Designing a minibinder against a DUF2808 domain-containing protein

The target is a DUF2808 domain-containing protein from Cyanobacteriota. Its site is a stretch of beta strands and neighbouring loops, with both nonpolar and charged side chains.

Target sequence: MKKLIYTVTFTLFLASSVTTAWAKNPNDAKFSHLGNSAAVPNIARIPDATHKFDVHVQGKALSELAIDLPEGISINKGIEVQNKLGQKIPTTVSINNKKATVAFSEPIVPGTTISIRMKVVNTPDYKETWHYPVSVKKVGMKEAIPLGLARIQTYGG

The starting binder is a helical protein of 63 residues: DSEEDEEYEMQYKFLLKWFEKNKDSFSEKDLKKFISLFYKLKNSSSKEPTYDELKEFIHLIVQ

Modelled complex:
Amino acid sequence: MKKLIYTVTFTLFLASSVTTAWAKNPNDAKFSHLGNSAAVPNIARIPDATHKFDVHVQGKALSELAIDLPEGISINKGIEVQNKLGQKIPTTVSINNKKATVAFSEPIVPGTTISIRMKVVNTPDYKETWHYPVSVKKVGMKEAIPLGLARIQTYGG
Amino acid sequence: DSEEDEEYEMQYKFLLKWFEKNKDSFSEKDLKKFISLFYKLKNSSSKEPTYDELKEFIHLIVQ
Repeated sequence: MKKLIYTVTFTLFLASSVTTAWAKNPNDAKFSHLGNSAAVPNIARIPDATHKFDVHVQGKALSELAIDLPEGISINKGIEVQNKLGQKIPTTVSINNKKATVAFSEPIVPGTTISIRMKVVNTPDYKETWHYPVSVKKVGMKEAIPLGLARIQTYGG
Repeated sequence: DSEEDEEYEMQYKFLLKWFEKNKDSFSEKDLKKFISLFYKLKNSSSKEPTYDELKEFIHLIVQ
């Protein structure tokens, strides 16, 4: 079962040619999902970058967000969350064992776009695509669900 | 192109890995819905769910 599913998934993924099924997903109006992401600055040897990504909150309100930190990433000044107007959203942040947890002081209601901003991030000095696993907890639920991998690009030089 | 295909594969595998780790905690009713919808697709082919379909089921199964 497990190997069969993995093999079939790989084959269908390749055979699905030019279809970018994950782009412009029709369920984006129904369920929370990742949005735009960036490193600022995006030149890896420049220290103290902000690594950021958007979350479009849909469906149920969110009480918590978690980020797994890939190897080579350190966050030195915490995580700040902003709304579309750039206003800070009150949070409690914990960064332990290469995982960051963001608890929202008030649930983030559907229809809201928030910017998750990892402050003072240091990376190795080379071009890399950083993938941050992101999960969230819905209000009233104990189990987290994955939103996907936030993709943040840095460049050497 | 190939970078976009590799990105899609990575995103898909991440969600599928989560599903595999958590499938034993799903109710039998929810698992039957998943099987009925994805492996008995209306297209009759043995297609795996798309990224969007997998995401939808993950959001719905966690209830």

Every structure and binding effect described here is a computed prediction, not a measurement. Each candidate carries mutations in the binder and is compared with the parent, the best design so far. At the start, the binder's first helix lies along target His131 and Leu149, and its third reaches target Phe31 and Ile145.

Binder Lys55, in the third helix, forms a salt bridge with target Asp28. True or false: leucine in place of Lys55 would boost affinity. False; predicted affinity stays about level, and the parent stands. The leucine only grazes target Pro146 and Leu147, while binder His59 gains a hydrogen bond to the Pro146 backbone, perhaps offsetting the lost bridge.

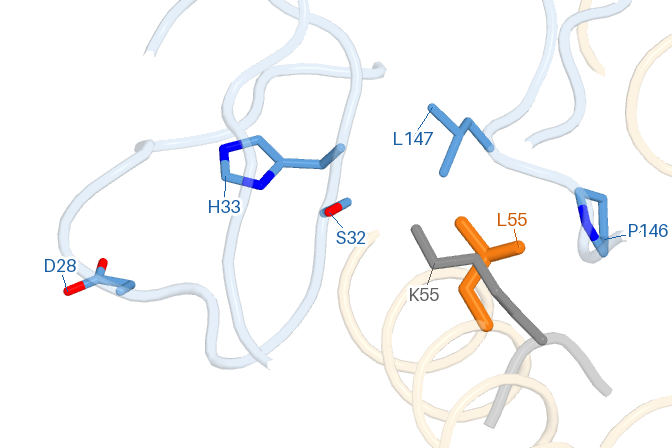
Leucine in place of Lys55 near target Asp28, Pro146 and Leu147, with the old side chain gray, the new one orange and target residues blue. Dashes in these pictures mark polar contacts in a single prediction; a bond that most other predictions lack is treated as absent in the text.

Binder Leu16, in the first helix, has no steady target contact, while Tyr51, in the third, rests against target Trp22. Would a candidate with serine in place of Leu16 and methionine in place of Tyr51 beat the parent? Probably not; it is predicted to fall short, and no reliable binding arrangement emerges. Losing an aromatic contact or weakening the helical bundle could be responsible.

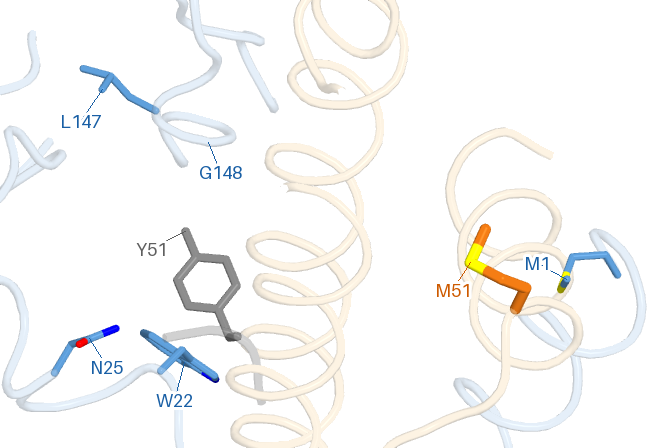
Methionine in place of Tyr51, laid onto the parent's pose near target Trp22 and Asn25.

Binder Tyr8 touches target Ala21 and Trp22, Asp52 hydrogen-bonds to target Asn25 and Asn27, Val62 meets target Ile145, and Lys13 has no lasting partner. Does binding improve with aspartate in place of Tyr8, glutamate in place of Lys13, lysine in place of Asp52 and phenylalanine in place of Val62? No, modelled binding gets worse. The complex is too uncertain to read, and no single mutation can be blamed.

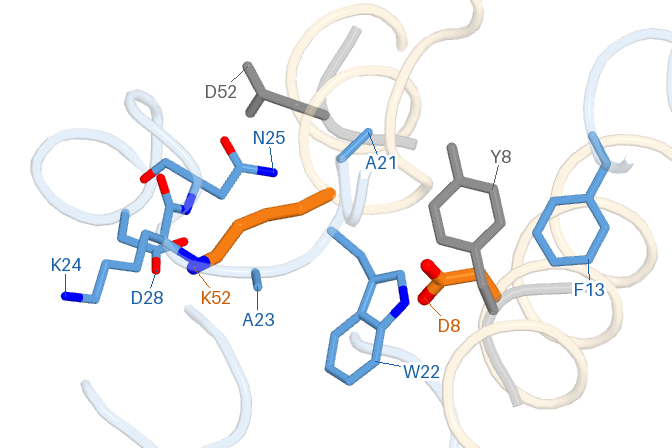
Lysine in place of Asp52 and aspartate in place of Tyr8, laid onto the parent's pose near target Trp22 and Asn25.

Binder Gln11, in the first helix, lies against target Leu149 and hydrogen-bonds to its backbone. What is the effect of methionine in place of Gln11? Unfavourable: predicted binding suffers, and the binder's placement becomes uncertain. Methionine cannot keep that hydrogen bond, which this parent may depend on.

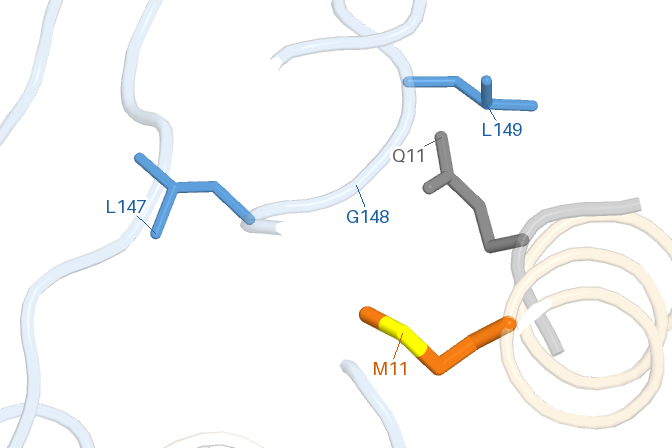
Methionine in place of Gln11, laid onto the parent's pose beside target Gly148 and Leu149.

In the same helix, Glu7 hydrogen-bonds to target His131 and pairs with Arg151, while Phe14 covers target Pro133, Pro146, Gly148 and Leu149. How would you describe the impact of glutamine in place of Glu7 with asparagine in place of Phe14? Strongly negative, the prediction says, with no dependable pose. A small polar amide probably cannot cover that nonpolar patch, though the lost salt bridge may also matter.

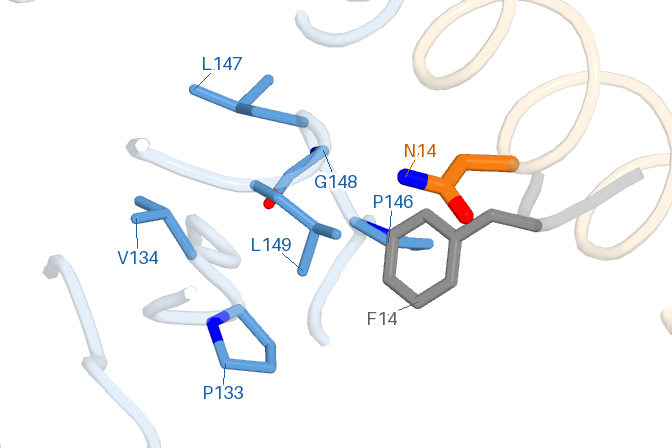
Asparagine in place of Phe14 among target Pro133, Pro146, Gly148 and Leu149.

The next candidate has tyrosine in place of Glu7, leucine in place of Lys55, glutamate in place of Leu60 and phenylalanine in place of Val62. The old residues contact target His131 and Arg151, Asp28, Phe31 and Ile145, respectively. Tighter, looser or the same? Much tighter, as modelled, and this becomes the parent.

The binder shifts. Its Tyr7 lies across target His131, Leu149 and Arg151, Leu55 meets target Pro146, and Glu60 keeps the contact with target Phe31. Binder Phe62 reaches target Met141, Glu143 and Ile145, with a backbone hydrogen bond to Lys138, and binder Trp18 gains a hydrogen bond to the target's Ala144 backbone. Broader aromatic packing at both ends of the site is a plausible reason, but the credit belongs to the set.

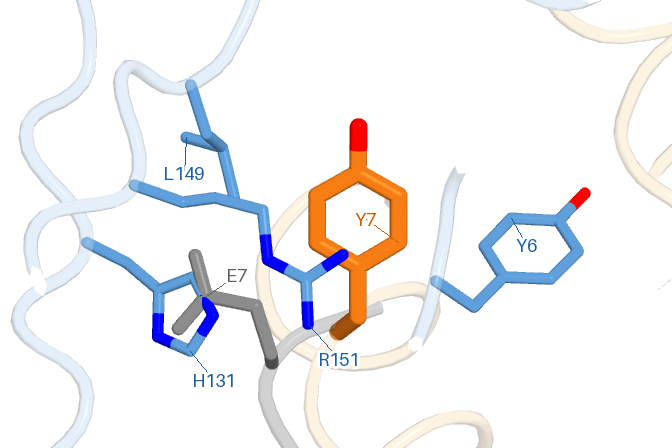
Tyrosine in place of Glu7 near target His131, Leu149 and Arg151, with the old binder laid onto the new pose.

Binder Leu55 now sits on target Pro146. True or false: tryptophan in place of Leu55 would raise affinity. False; computed affinity goes down. Tryptophan still touches Pro146, but the binder moves, and its Trp18 and Ile58 lose hold of target Ile145. The large ring seems to displace its neighbours.

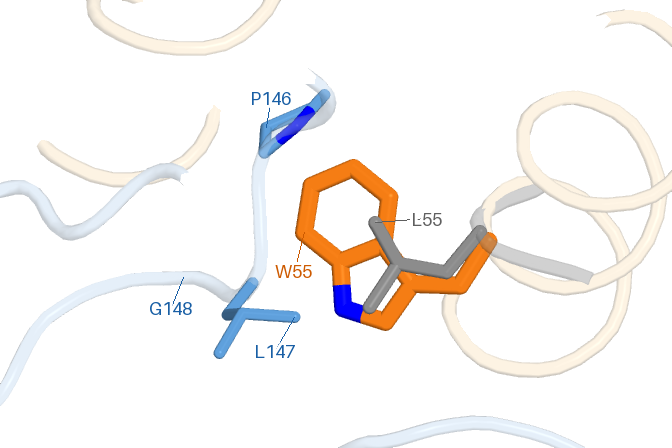
Tryptophan in place of Leu55 near target Pro146 and Leu147, with the old binder laid onto the new pose.

Binder Tyr7 spans target His131, Leu149 and Arg151. If a candidate with glutamine in place of Tyr7 were built, would it beat the parent? Probably not; it is expected to fall far short. Glutamine hydrogen-bonds to Arg151 but leaves His131 and Leu149 as the pose shifts. This lone mutation suggests that the ring's broad surface is worth more than that hydrogen bond.

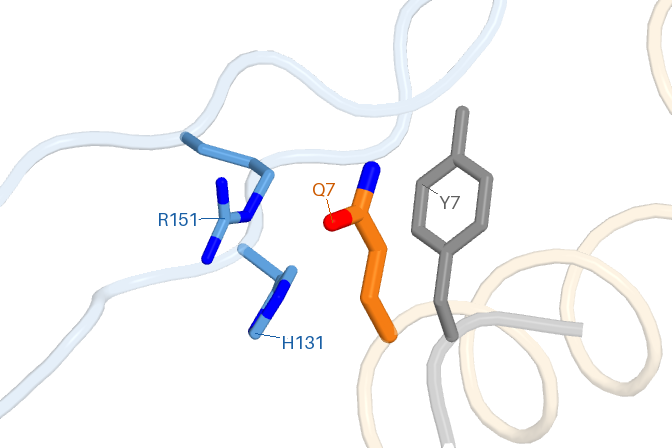
Glutamine in place of Tyr7 near target His131 and Arg151, with the old binder laid onto the new pose.

Binder Met10 touches target His131, Phe14 fills the patch around target Pro133, Lys17 brushes target Asp68, and Glu56 pairs with target Lys30 beside Phe31. Do serine in place of Met10, valine in place of Phe14, leucine in place of Lys17 and lysine in place of Glu56 improve binding? No, predicted binding is far worse, with no trustworthy pose. Shrinking Phe14 is again a suspect, though again it is not changed alone.

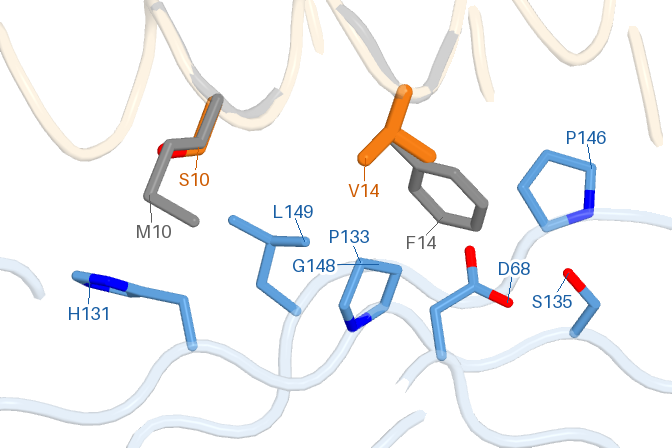
Valine in place of Phe14 and serine in place of Met10, laid onto the parent's pose near target His131, Pro133 and Leu149.

In the current parent, binder Gln11 rests on target Leu149 without its original hydrogen bond. What effect does methionine in place of Gln11 have here? Favourable: modelled binding improves, and the candidate becomes the parent. Methionine covers target Gly148 as well as Leu149, and a shift brings binder Glu6 against target His131. With no hydrogen bond left to lose, a nonpolar chain probably suits this spot. The same mutation can fare differently in different parents.

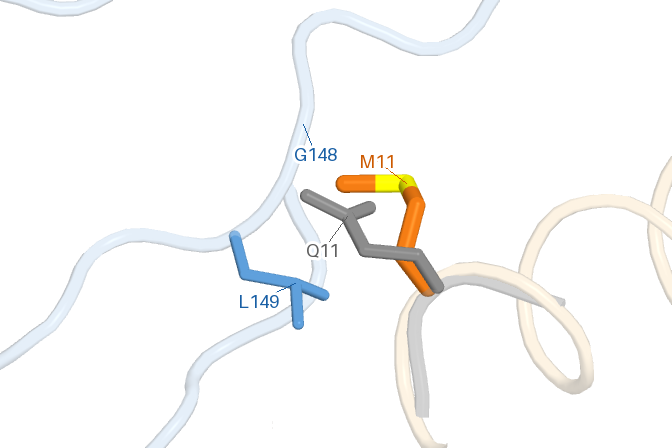
Methionine in place of Gln11 beside target Gly148 and Leu149.

Binder Ile58, in the third helix, nestles against target Ile145 and Pro146. What impact would you expect from arginine in place of Ile58? A strongly negative one is predicted, and the binder finds no convincing position. A long, charged side chain is likely hard to bury against these nonpolar residues.

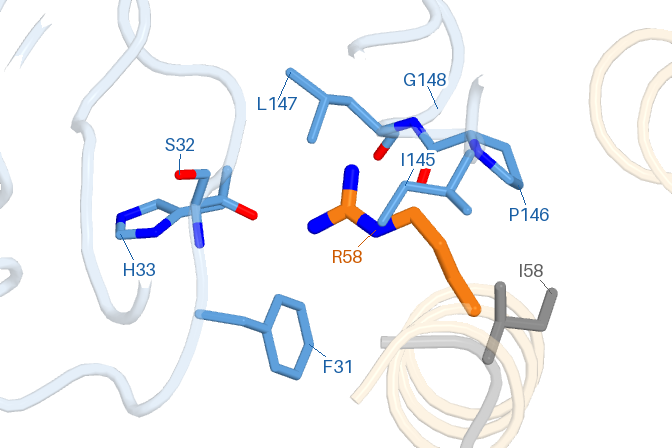
Arginine in place of Ile58, laid onto the parent's pose near target Phe31, Ile145 and Pro146.

Binder Ser44, in a loop, makes no steady contact, and Glu56 leans on target Phe31. What is your verdict on alanine in place of Ser44 with arginine in place of Glu56: tighter, looser or the same? About the same, by prediction, so the parent stays. Alanine remains out of contact and arginine still touches Phe31 in a shifted pose, suggesting that charge matters little at position 56 here.

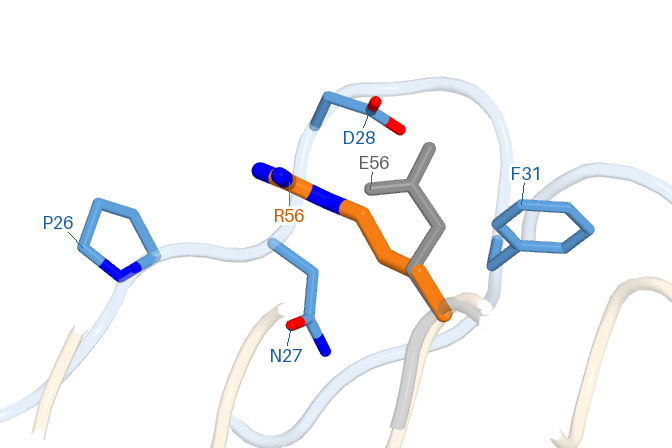
Arginine in place of Glu56 near target Asp28 and Phe31, with the old binder laid onto the new pose.

Binder Glu6 and Met10 both touch target His131, and Glu6 lies near the like charge of target Glu128. True or false: arginine in place of Glu6 with aspartate in place of Met10 would boost affinity. True, predicted affinity goes up, and both pass into the new parent. Arg6 forms a salt bridge with target Glu128 and a hydrogen bond to the Thr129 backbone. Asp10 hydrogen-bonds to target His131, as does binder Glu3 after a shift. Turning repulsion into attraction probably helps, although the two mutations are not tested apart.

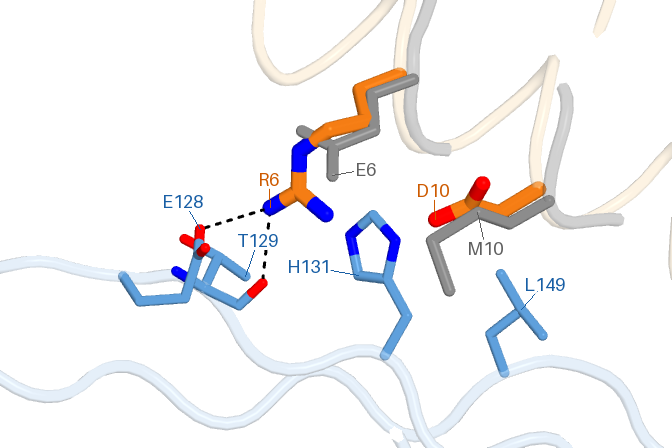
Arginine in place of Glu6 and aspartate in place of Met10 near target Glu128, Thr129 and His131.

Binder Asn43, in the second helix, has no steady target partner. Would arginine in place of Asn43 beat the parent? Probably not; they are predicted to be about even, and the parent is kept. The pose shifts, but arginine finds no partner either, presumably being too far away.

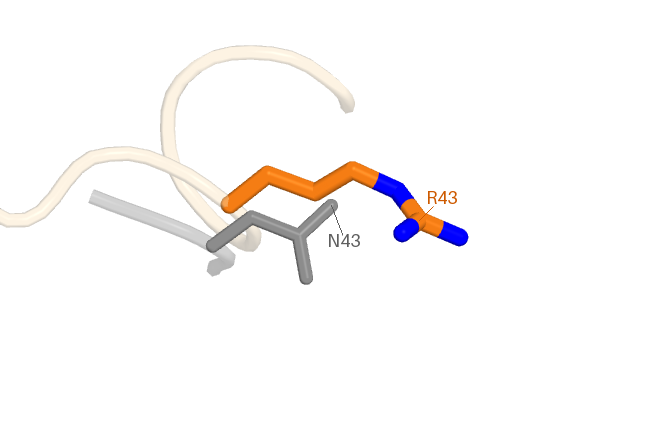
Arginine in place of Asn43, with no target residue close enough to be drawn.

Binder Arg6 engages target Glu128, Thr129 and His131, while Glu60 touches target Phe31. Does tyrosine in place of Arg6 with tryptophan in place of Glu60 improve binding? No, computed binding is worse. Tryptophan keeps the Phe31 contact, but tyrosine only skims His131. The lost salt bridge and hydrogen bond are the likelier cause.

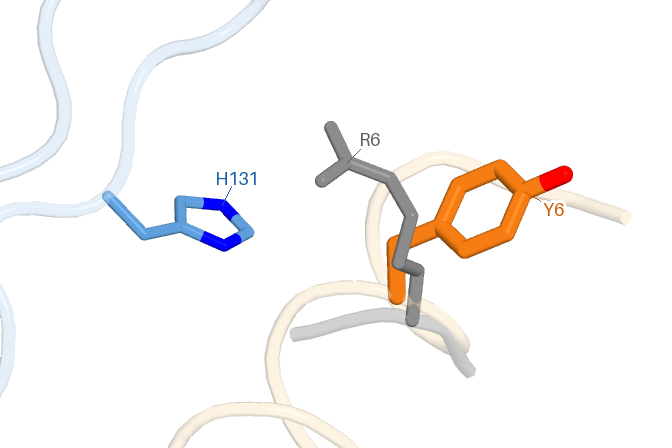
Tyrosine in place of Arg6 near target His131, with the old binder laid onto the new pose.

Binder Arg6 pairs with target Glu128, Tyr7 and Met11 share target Leu149, and Glu60 meets target Phe31. How would you characterise lysine in place of Arg6, arginine in place of both Tyr7 and Met11, and lysine in place of Glu60? Unfavourable: binding is expected to suffer. Lys6 keeps the hydrogen bond to target Thr129 but not the salt bridge, Arg7 faces the like charge of target Arg151, Arg11 retains only target Leu149, and Lys60 loses contact. Binder Glu3 also lets go of the target. Added positive charge near Arg151 and reduced packing may both contribute.

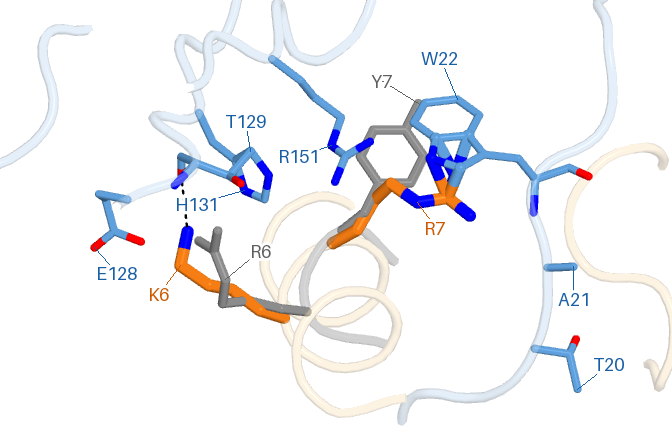
Arginine in place of Tyr7 and lysine in place of Arg6 near target Glu128, His131 and Arg151, with the old binder laid onto the new pose.

The best design overall carries Arg6, Tyr7, Asp10, Met11, Leu55, Glu60 and Phe62. Its modelled interface is confident, and it is predicted to bind far better than the start.

Final sequence: DSEEDRYYEDMYKFLLKWFEKNKDSFSEKDLKKFISLFYKLKNSSSKEPTYDELLEFIHEIFQ

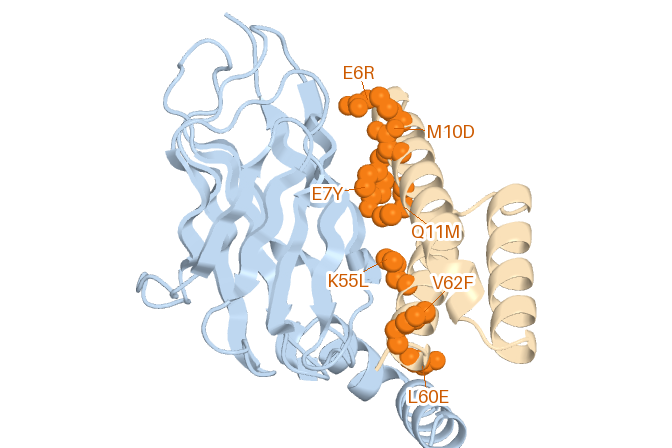
The final complex, with the target pale blue, the binder pale orange and side chains that differ from the start as orange spheres.

The predictions favour a nonpolar centre over target Pro133 and Ile145 through Leu149, covered by binder Phe14, Trp18, Leu55, Ile58 and, in the later pose, Met11. Aromatic rings flank it: binder Tyr7 across target His131 and Arg151, and Phe62 by target Met141. Binder His59 adds packing and backbone hydrogen bonds. At the polar end, they favour binder Arg6 facing target Glu128, Asp10 facing His131, and the acidic Glu3 and Glu4 facing Arg151. Binder positions 43, 44 and 56 appear tolerant. The predictions argue against charge at binder position 58, tryptophan at 55, glutamine at 7 and, less certainly, a smaller side chain at 14 or positive charge beside target Arg151.